# Fitting a helical minibinder to the intracellular domain of an MgtE protein

An exposed helical surface poses an awkward chemical problem: a binder has to cover its nonpolar side chains while accommodating the amides, charges and backbone groups among them. The target here, a magnesium transporter MgtE intracellular domain-containing protein from Geobacteraceae, presented such a surface to a 78-residue minibinder. All structures and binding outcomes below were computed, and none was measured.

Target sequence: MRRMILTLALVFLAFNLSGTLRPWDPAVAAENPGGARVPANDAAALELKRQQLAEKEAALKAKEEALNRLSAQLDARVIELNAAKKGIEASLAAKKKQDDERYKKMIKIYKGLKAEQAGALLNKLDDKMVIEMLNQMDQKTAVKLIPFINQPRVLEWTRLNLGGK

Starting binder: SSHEEDADDIAFLEAIIKVVKKNHPPDSSKRRRAINLLRRAKAIAEAEKKLPPEEKNGGAGRIIIRMLRILIRVLESA

Predicted complex (target, then binder):
């Protein structure tokens, strides 16, 4: 009896891993005509096989239900991740818009100065800020300023305008 | 923003010539190489500007871009 219980458990696990999806009713399998007659233990062997199939069917059903629950959980997580992604994208867009408005305001102030005075002030700012201001200026304004900007910054700005090629 | 006539390649190249002259002594080999390259790029831009609009094909712009990459290497070299 204990050996049969352990054997049933091993067969059950193997059957579940194979993914065989025939919905066999043990009673239908037992009704098979007696064309393949088995010796004097036919009733006991058929009952054991029917019990094994019933247990495999129950385990497959439980596994399907678990997979359905997992699938629903994954769908919910995808919705949450998409919402989080959208929130991050909106925050980055809002930050970029705020920064662009700040740069436009600064550019307007510097356009009101003589090119030499504007260049001298720009040379006191950090490199990333100067390059971004030059990128947002119209080309005429930028061209008037670059003779008064430090050469390394002018070359870096020029390189970045060529670098997409 | 007002209508702007100096926003072409010629004005940009002239501004870069000023940058090079400001940052390198007159007897420098580096300055001489950079100014020669910039004058050639400017001549190409001037020649393209004289073409009828239907004959402008962007080839001069590609040559000038390549020359600007060479210029950067010249000016950043030891």
């Amino acid at each position: 009896m204990r050996r049969m219980i352990l054997t049933l458990a091993l067969v059950f696990l193997a059957f579940n891993l194979s993914g065989t999806l025939r919905p066999w009713d043990p009673a239908v399998a037992a009704e098979n005509p007696g064309g393949a007659r088995v010796p004097a233990n036919d009733a006991a062997a058929l009952e054991l096989k029917r019990q094994q199939l019933a247990e495999k069917e129950a385990a497959l059903k439980a596994k399907e239900e678990a997979l359905n629950r997992l699938s629903a959980q994954l769908d919910a997580r995808v919705i949450e991740l998409n919402a989080a992604k959208k929130g991050i994208e909106a925050s980055l867009a809002a930050k970029k818009k705020q920064d662009d408005e700040r740069y436009k305001k600064m550019i307007k102030i510097y356009k009101g100065l003589k090119a030499e005075q504007a260049g001298a002030l720009l040379n006191k700012l950090d490199d990333k800020m100067v390059i971004e201001m030059l990128n947002q200026m119209d080309q005429k304004t930028a061209v008037k300023l670059i003779p008064f900007i430090n050469q390394p910054r002018v070359l870096e700005w020029t390189r970045l305008n060529l670098g997409g090629k | 923003s007002s209508h702007e006539e100096d926003a072409d390649d010629i004005a940009f190249l002239e501004a870069i010539i000023k940058v090079v002259k400001k940052n390198h002594p007159p007897d420098s080999s580096k300055r001489r190489r950079a100014i020669n390259l910039l004058r050639r790029a400017k001549a190409i831009a001037e020649a393209e500007k004289k073409l009828p609009p239907e004959e402008k094909n962007g080839g001069a712009g590609r040559i000038i871009i390549r020359m600007l990459r060479i210029l950067i290497r010249v000016l950043e070299s030891a």

In the starting model, binder helix 1 laid Phe12, Ala15, Ile16 and Lys18 across a patch around target Val143, Ile146 and Pro147, while binder Val19, Asn23 and His24 gathered at target Gln151. Helix 3 ran along target Leu155, Thr158, Arg159 and Leu162. Each mutant was made from, and compared with, the best design so far, the incumbent.

## Asp8→Gln and Arg69→Tyr

With Asp8→Gln and Arg69→Tyr in the binder, the complex was predicted to be far less stable. Asp8 in helix 1 had grazed target Gln139, and Arg69 in helix 3 had hydrogen-bonded to the backbone of target Leu162. The mutant could not be placed reliably. A rigid phenol may substitute poorly for arginine's flexible donor, although the two substitutions were not separated.

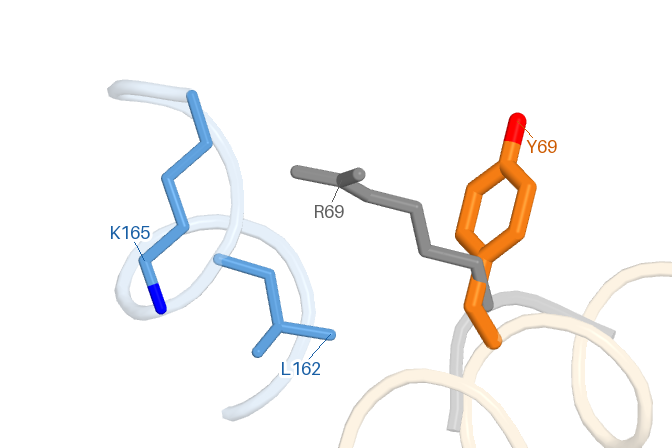
Arg69→Tyr overlaid on the earlier pose, with the old side chain gray, the new one orange, and target Leu162 and Lys165 blue. The close-ups each come from a single predicted structure, whose polar contacts are dashed; a bond that most other predictions lack is treated as absent in the text.

## Ile16→Leu

The Ile16→Leu mutant was modelled as binding more tightly and became the incumbent. From helix 1, isoleucine had rested against target Ile146 alone, whereas leucine lightly touched Ile146, Val154 and Thr158. Binder Val19 also gained contact with Ile146, though Ala15 lost target Pro147 and Arg69 lost its hydrogen bond. Moving the branch away from the backbone generally suits a helix, and may have let this face settle better.

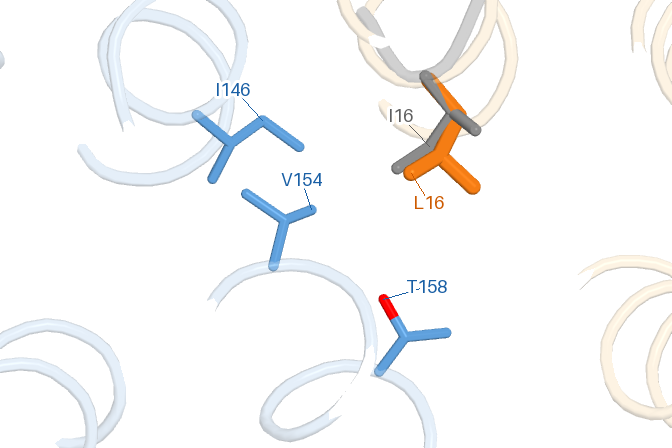
Ile16→Leu beside target Ile146, Val154 and Thr158.

## Asp8→Ser and Arg69→Asn

Asp8→Ser with Arg69→Asn was expected to lower affinity sharply. In the incumbent, Asp8 lay against target Gln139 and Arg69 only brushed target Leu162; the mutant had no dependable binding geometry. Both replacements were polar but shorter, so lost reach was one possible cause.

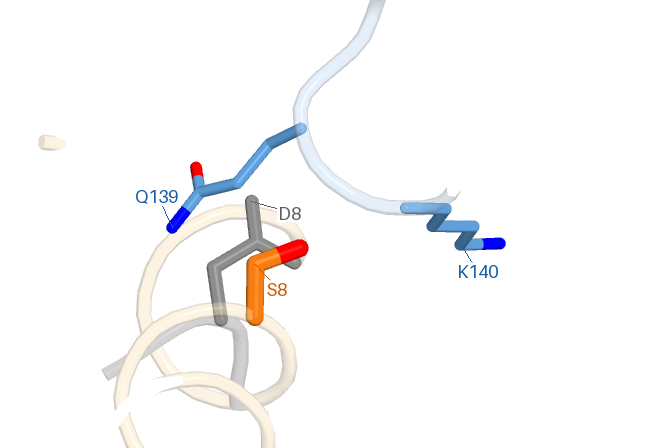
Asp8→Ser beside target Gln139 and Lys140.

## Asp8→His and Arg69→Val

When Asp8→His and Arg69→Val were introduced, predicted binding weakened greatly. The model was too uncertain to show what replaced the contacts with target Gln139 and Leu162. Valine has no side-chain donor and is a mediocre helix former. The repeated losses cast suspicion on removing Arg69, but position 8 had changed each time too.

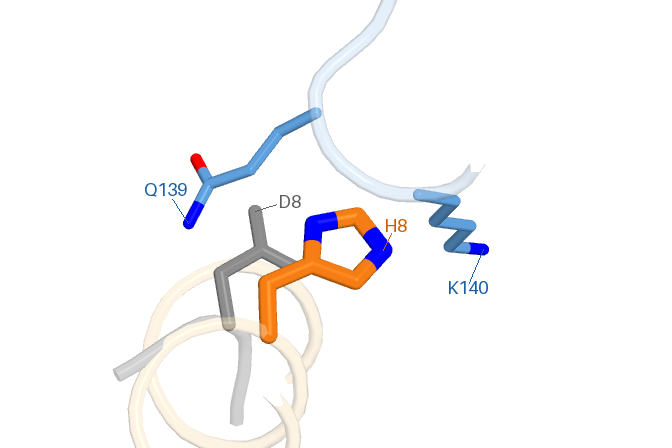
Asp8→His overlaid on the earlier pose, near target Gln139 and Lys140.

## Ile65→Thr and Glu76→Asp

Ile65→Thr with Glu76→Asp, both in helix 3, probably impaired binding, according to the prediction. Threonine kept isoleucine's contact with target Leu162 but lost Lys165. Aspartate kept glutamate's salt bridge to target Arg159 but, being one methylene shorter, no longer met Leu155. Preserving the charge pair was apparently not enough to offset the trimmed packing.

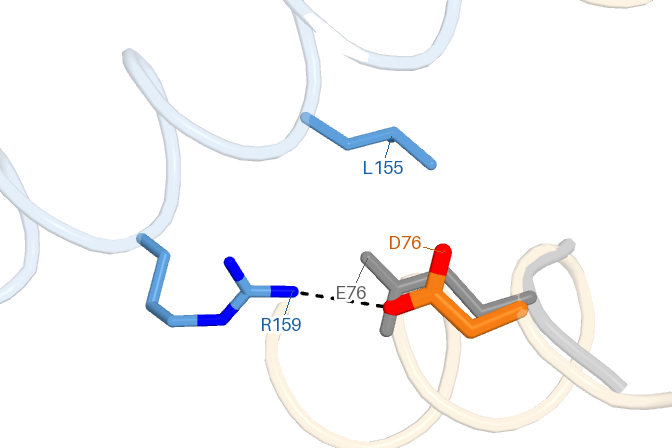
Glu76→Asp beside target Leu155 and Arg159.

## Phe12→Tyr and Leu68→Gly

The mutant carrying Phe12→Tyr and Leu68→Gly was computed to be a far worse binder than the incumbent. Phe12 had nestled among target Val143, Ile146, Trp157 and Thr158, and Leu68 had covered target Leu162. No convincing complex emerged. Burying a hydroxyl could have been costly, as could glycine, which removes a side chain and tends to loosen a helix.

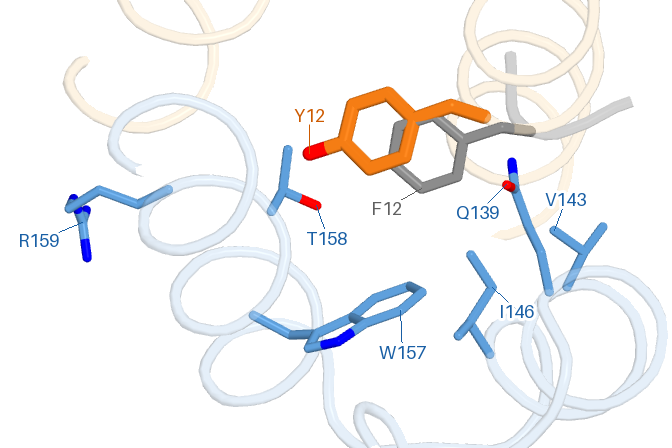
Phe12→Tyr overlaid on the earlier pose, among target Val143, Ile146, Trp157 and Thr158.

## Phe12→His and Lys18→Met

Once the binder acquired Phe12→His and Lys18→Met, the modelled complex was much less stable. Its geometry was uncertain, so only the old contacts offered clues. Histidine put a smaller, polar ring where phenylalanine had met a largely nonpolar patch. Methionine could in principle lie against target Pro147 as Lys18 had, making position 12 the likelier, though unproven, cause.

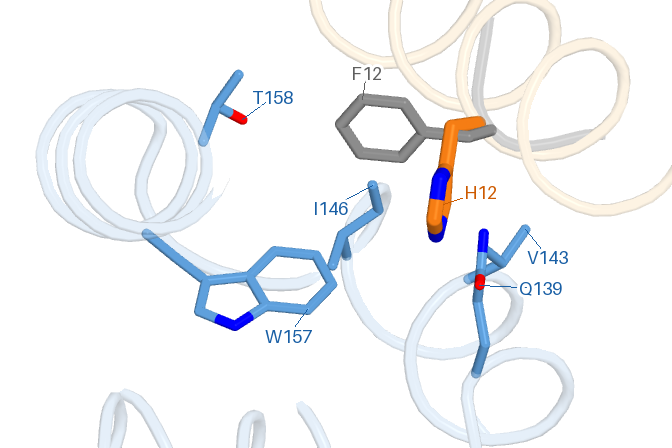
Phe12→His overlaid on the earlier pose, with target Val143, Ile146, Trp157 and Thr158.

## Val20→Phe and Asn23→Ser

With Val20→Phe and Asn23→Ser, the binder was predicted to hold the target far more loosely. Both residues sat late in helix 1, where Val20 skimmed target Gln151 and Asn23 lay against it. The mutant found no well-defined position. The bulky ring may have crowded this end of the helix, or serine may have been too short to replace the amide.

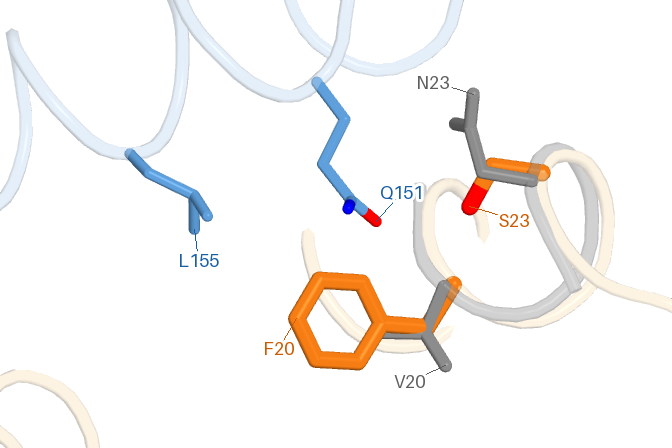
Val20→Phe and Asn23→Ser overlaid on the earlier pose, near target Gln151 and Leu155.

## Leu68→Val and Glu76→Asn

Leu68→Val with Glu76→Asn was expected to reduce affinity severely. Leu68 had contacted target Leu162, while Glu76 had met target Leu155 and paired with Arg159. New contacts could not be assigned with confidence. Shortening both side chains and removing a charge plausibly undermined helix 3 at two points.

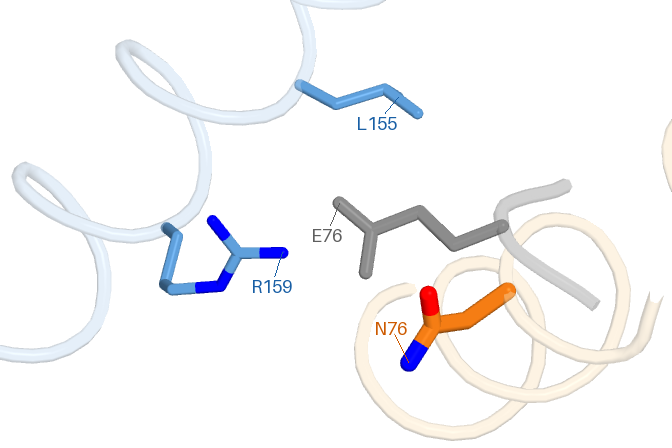
Glu76→Asn overlaid on the earlier pose, beside target Leu155 and Arg159.

## Phe12→Met and Leu16→Met

Introducing Phe12→Met and Leu16→Met weakened computed binding by a wide margin. These neighbours on helix 1 had shared target Ile146 and Thr158, and the mutant gave no trustworthy arrangement. Since methionine is also nonpolar, the patch seemed to need a particular shape, which two flexible chains may have failed to supply.

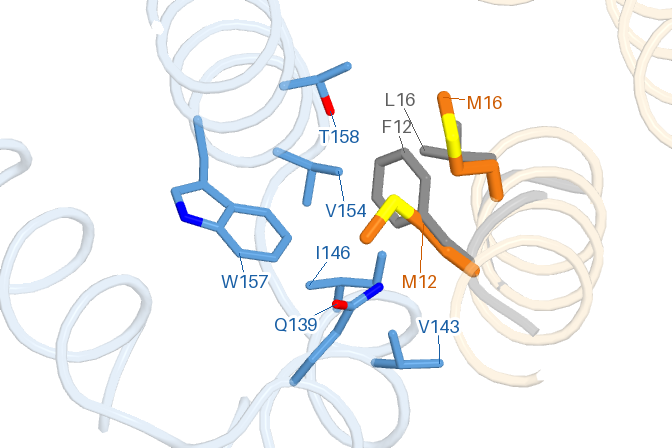
Phe12→Met and Leu16→Met overlaid on the earlier pose, among target Val143, Ile146, Val154, Trp157 and Thr158.

## Lys18→Tyr and Arg69→Ile

Lys18→Tyr with Arg69→Ile most likely impaired binding heavily, judging by the model. Lys18 had leaned on target Pro147 and Arg69 had just reached target Leu162, but the mutant's placement was unresolved. Two long, charged side chains had given way to stiffer neutral ones. Their modest contacts did not explain so large a loss.

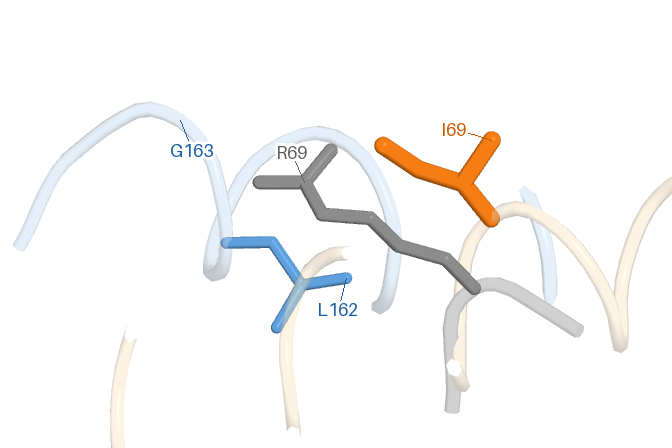
Arg69→Ile beside target Leu162 and Gly163.

## Val19→Leu and Ile65→Thr

The mutant with Val19→Leu and Ile65→Thr was predicted to be a better binder than the incumbent, and replaced it. Val19 had touched target Ile146 and Gln151; the longer leucine kept both and added Pro147 and Val154. Thr65 again held target Leu162 without Lys165, and binder Phe12 lost target Trp157. Because Thr65 had also appeared in a losing pair, fuller packing by Leu19 was the more plausible explanation, though it was never tested alone.

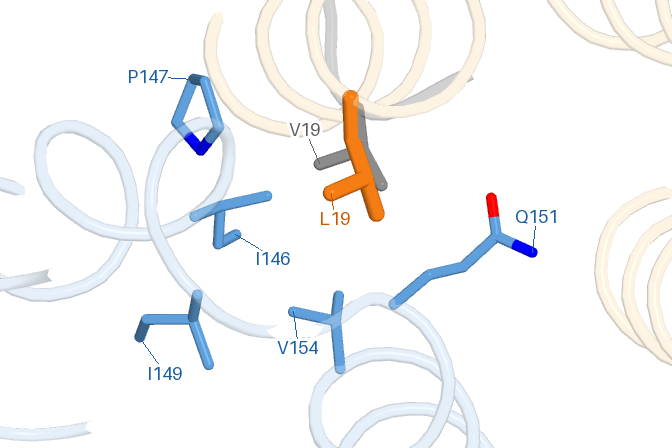
Val19→Leu among target Ile146, Pro147, Gln151 and Val154.

## Leu19→Ala and His24→Asn

Given Leu19→Ala and His24→Asn, the complex was expected to be far less stable. No reliable docking remained. Alanine's methyl could hardly span the surface from target Ile146 to Val154 as leucine had. In the loop after helix 1, asparagine may also have missed the hydrogen bond that His24 had made to target Gln151.

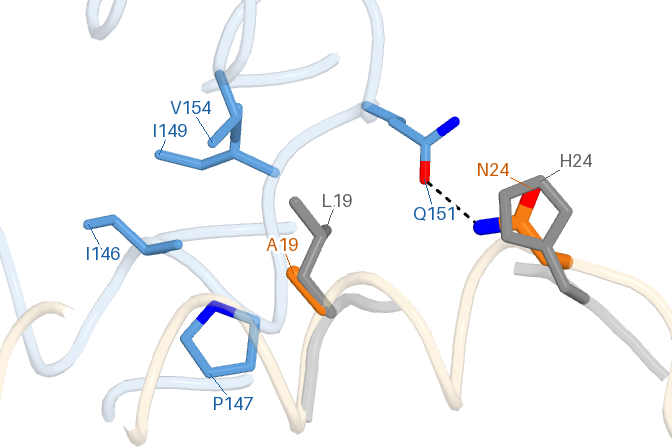
Leu19→Ala and His24→Asn with target Ile146, Pro147, Gln151 and Val154.

## Leu68→Ser and Ile72→Arg

Carrying Leu68→Ser and Ile72→Arg, the binder was modelled as binding much more loosely. Leu68 had covered target Leu162, and Ile72 had lain against target Thr158 and Arg159. The mutant's orientation was uncertain, but both substitutions made a nonpolar stripe of helix 3 polar, and the new arginine may have been repelled by Arg159.

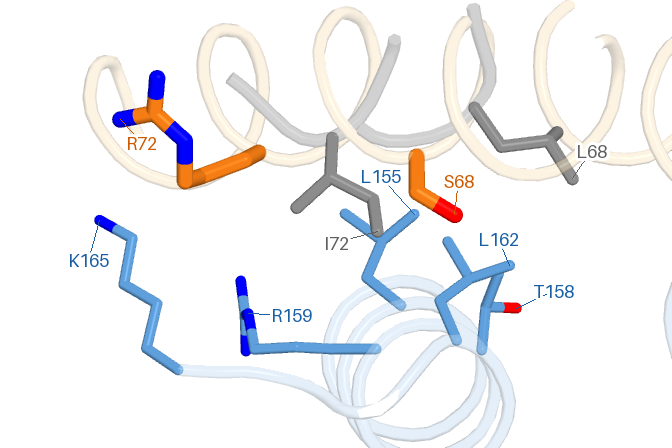
Leu68→Ser and Ile72→Arg overlaid on the earlier pose, near target Thr158, Arg159 and Leu162.

## Asn23→Thr

Asn23→Thr alone was expected to lower affinity drastically. Asparagine had rested against target Gln151, and with threonine the binder could no longer be positioned with confidence. A β-branched side chain may fit the end of helix 1 poorly, or the amide itself may matter. The single contact did not account for the size of the effect.

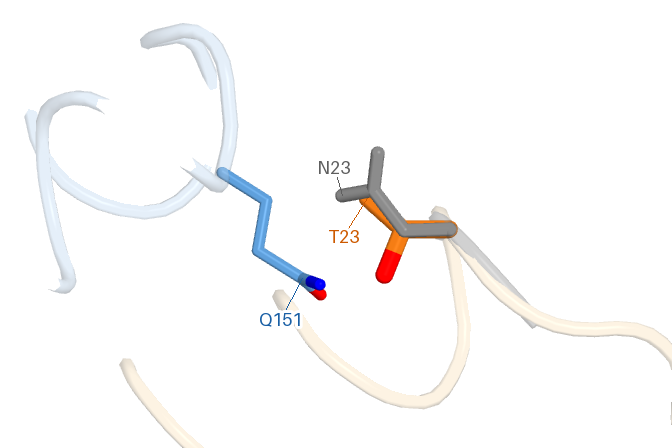
Asn23→Thr overlaid on the earlier pose, beside target Gln151.

## Asp8→Ile and Asp9→Met

When Asp8→Ile and Asp9→Met were introduced, predicted binding improved, and both were carried forward. Ile8 lay against target Gln139 as aspartate had, while Met9 made no persistent contact where Asp9 had grazed that glutamine. The contacts therefore explained little. Removing two aspartates from an acidic stretch may have steadied helix 1, or reduced the cost of shedding water at the interface edge.

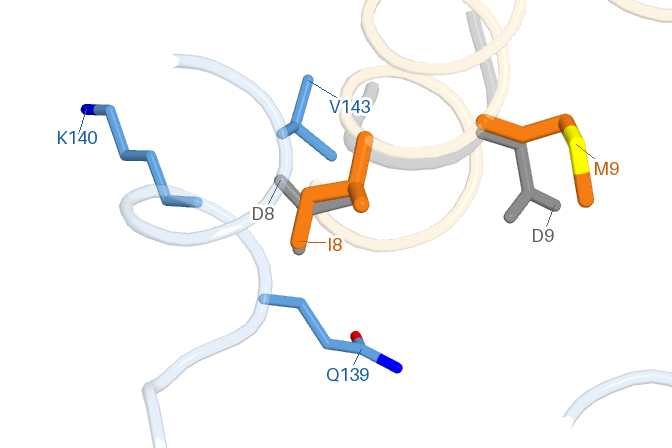
Asp8→Ile and Asp9→Met near target Gln139, Lys140 and Val143.

## Ala11→Val and Leu19→Arg

Ala11→Val with Leu19→Arg probably damaged binding badly, by the computed comparison. Ala11 in helix 1 had only skimmed target Val143, whereas Leu19 had sat among target Ile146, Pro147, Gln151 and Val154. No credible bound structure resulted. A charge in that mostly nonpolar site was the obvious suspect, although crowding by valine could not be excluded.

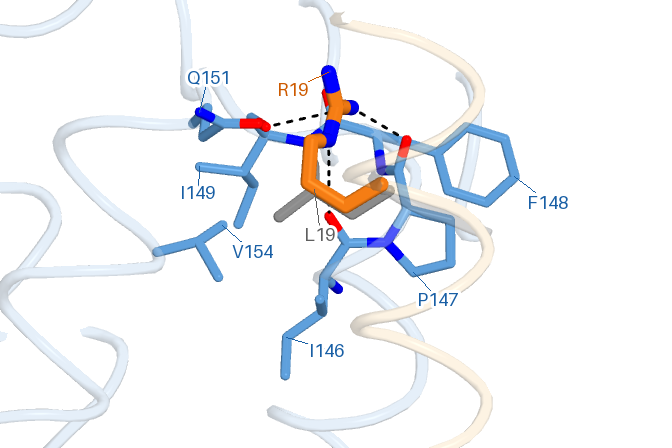
Leu19→Arg among target Ile146, Pro147, Gln151 and Val154.

## Ile72→Val and Glu76→Arg

The mutant with Ile72→Val and Glu76→Arg was predicted to bind about as well as the incumbent, which was retained. Position 72 traded target Thr158 and Arg159 for Leu155. Arg76 kept the contact with Leu155 and formed a salt bridge to target Glu156, but sat near the like charge of Arg159, glutamate's former partner. Elsewhere, target Lys140 gained a salt bridge with binder Glu4 and a contact with Ile8. These gains and losses may have roughly cancelled.

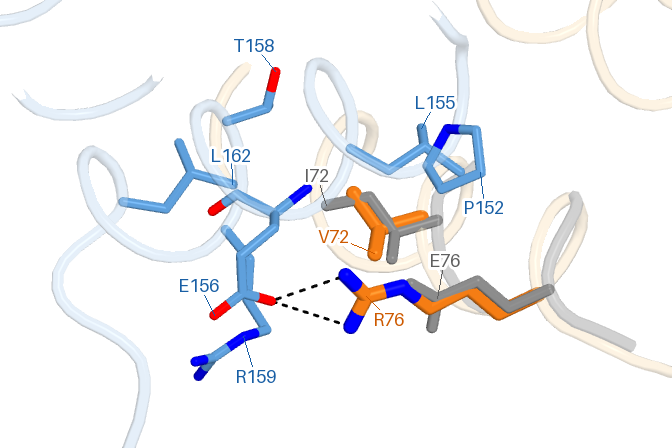
Ile72→Val and Glu76→Arg with target Leu155, Glu156, Thr158 and Arg159.

## The final design and what the target favors

The best design combined Asp8→Ile, Asp9→Met, Ile16→Leu, Val19→Leu and Ile65→Thr. It was predicted to bind far better than the start, through a confidently modelled interface.

Final binder: SSHEEDAIMIAFLEALIKLVKKNHPPDSSKRRRAINLLRRAKAIAEAEKKLPPEEKNGGAGRIITRMLRILIRVLESA

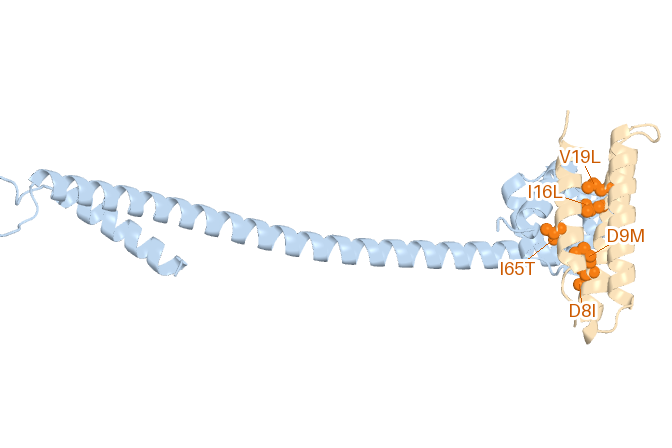
The whole final complex, with the target pale blue, the binder pale orange and the side chains that differ from the start as orange spheres.

The predictions favored a closely fitted nonpolar face on binder helix 1: Phe12 against target Val143, Ile146 and Thr158, a small Ala15 alongside, and leucines at 16 and 19 reaching toward target Ile146 and Val154. Polar residues bordered it, with Lys18 and Lys22 at target Pro147, and Asn23 and His24 at target Gln151. At positions 8 and 9, a nonpolar pair was preferred to two aspartates.

On helix 3, they favored nonpolar Leu68, Ile72 and Leu75 along the target ridge from Leu162 to Leu155, with Arg69 hydrogen-bonded once more to the Leu162 backbone. Position 65 accepted threonine, and position 76 suited a long, charged side chain that could both cover Leu155 and find an opposite charge.

The predictions argued against polar or flexible replacements for Phe12, a small or charged residue at 19, shortening Leu68, and replacing Asn23 or Arg69. Only Ile16→Leu and Asn23→Thr were examined alone, so the other preferences remain inferences from paired substitutions and modelled contacts.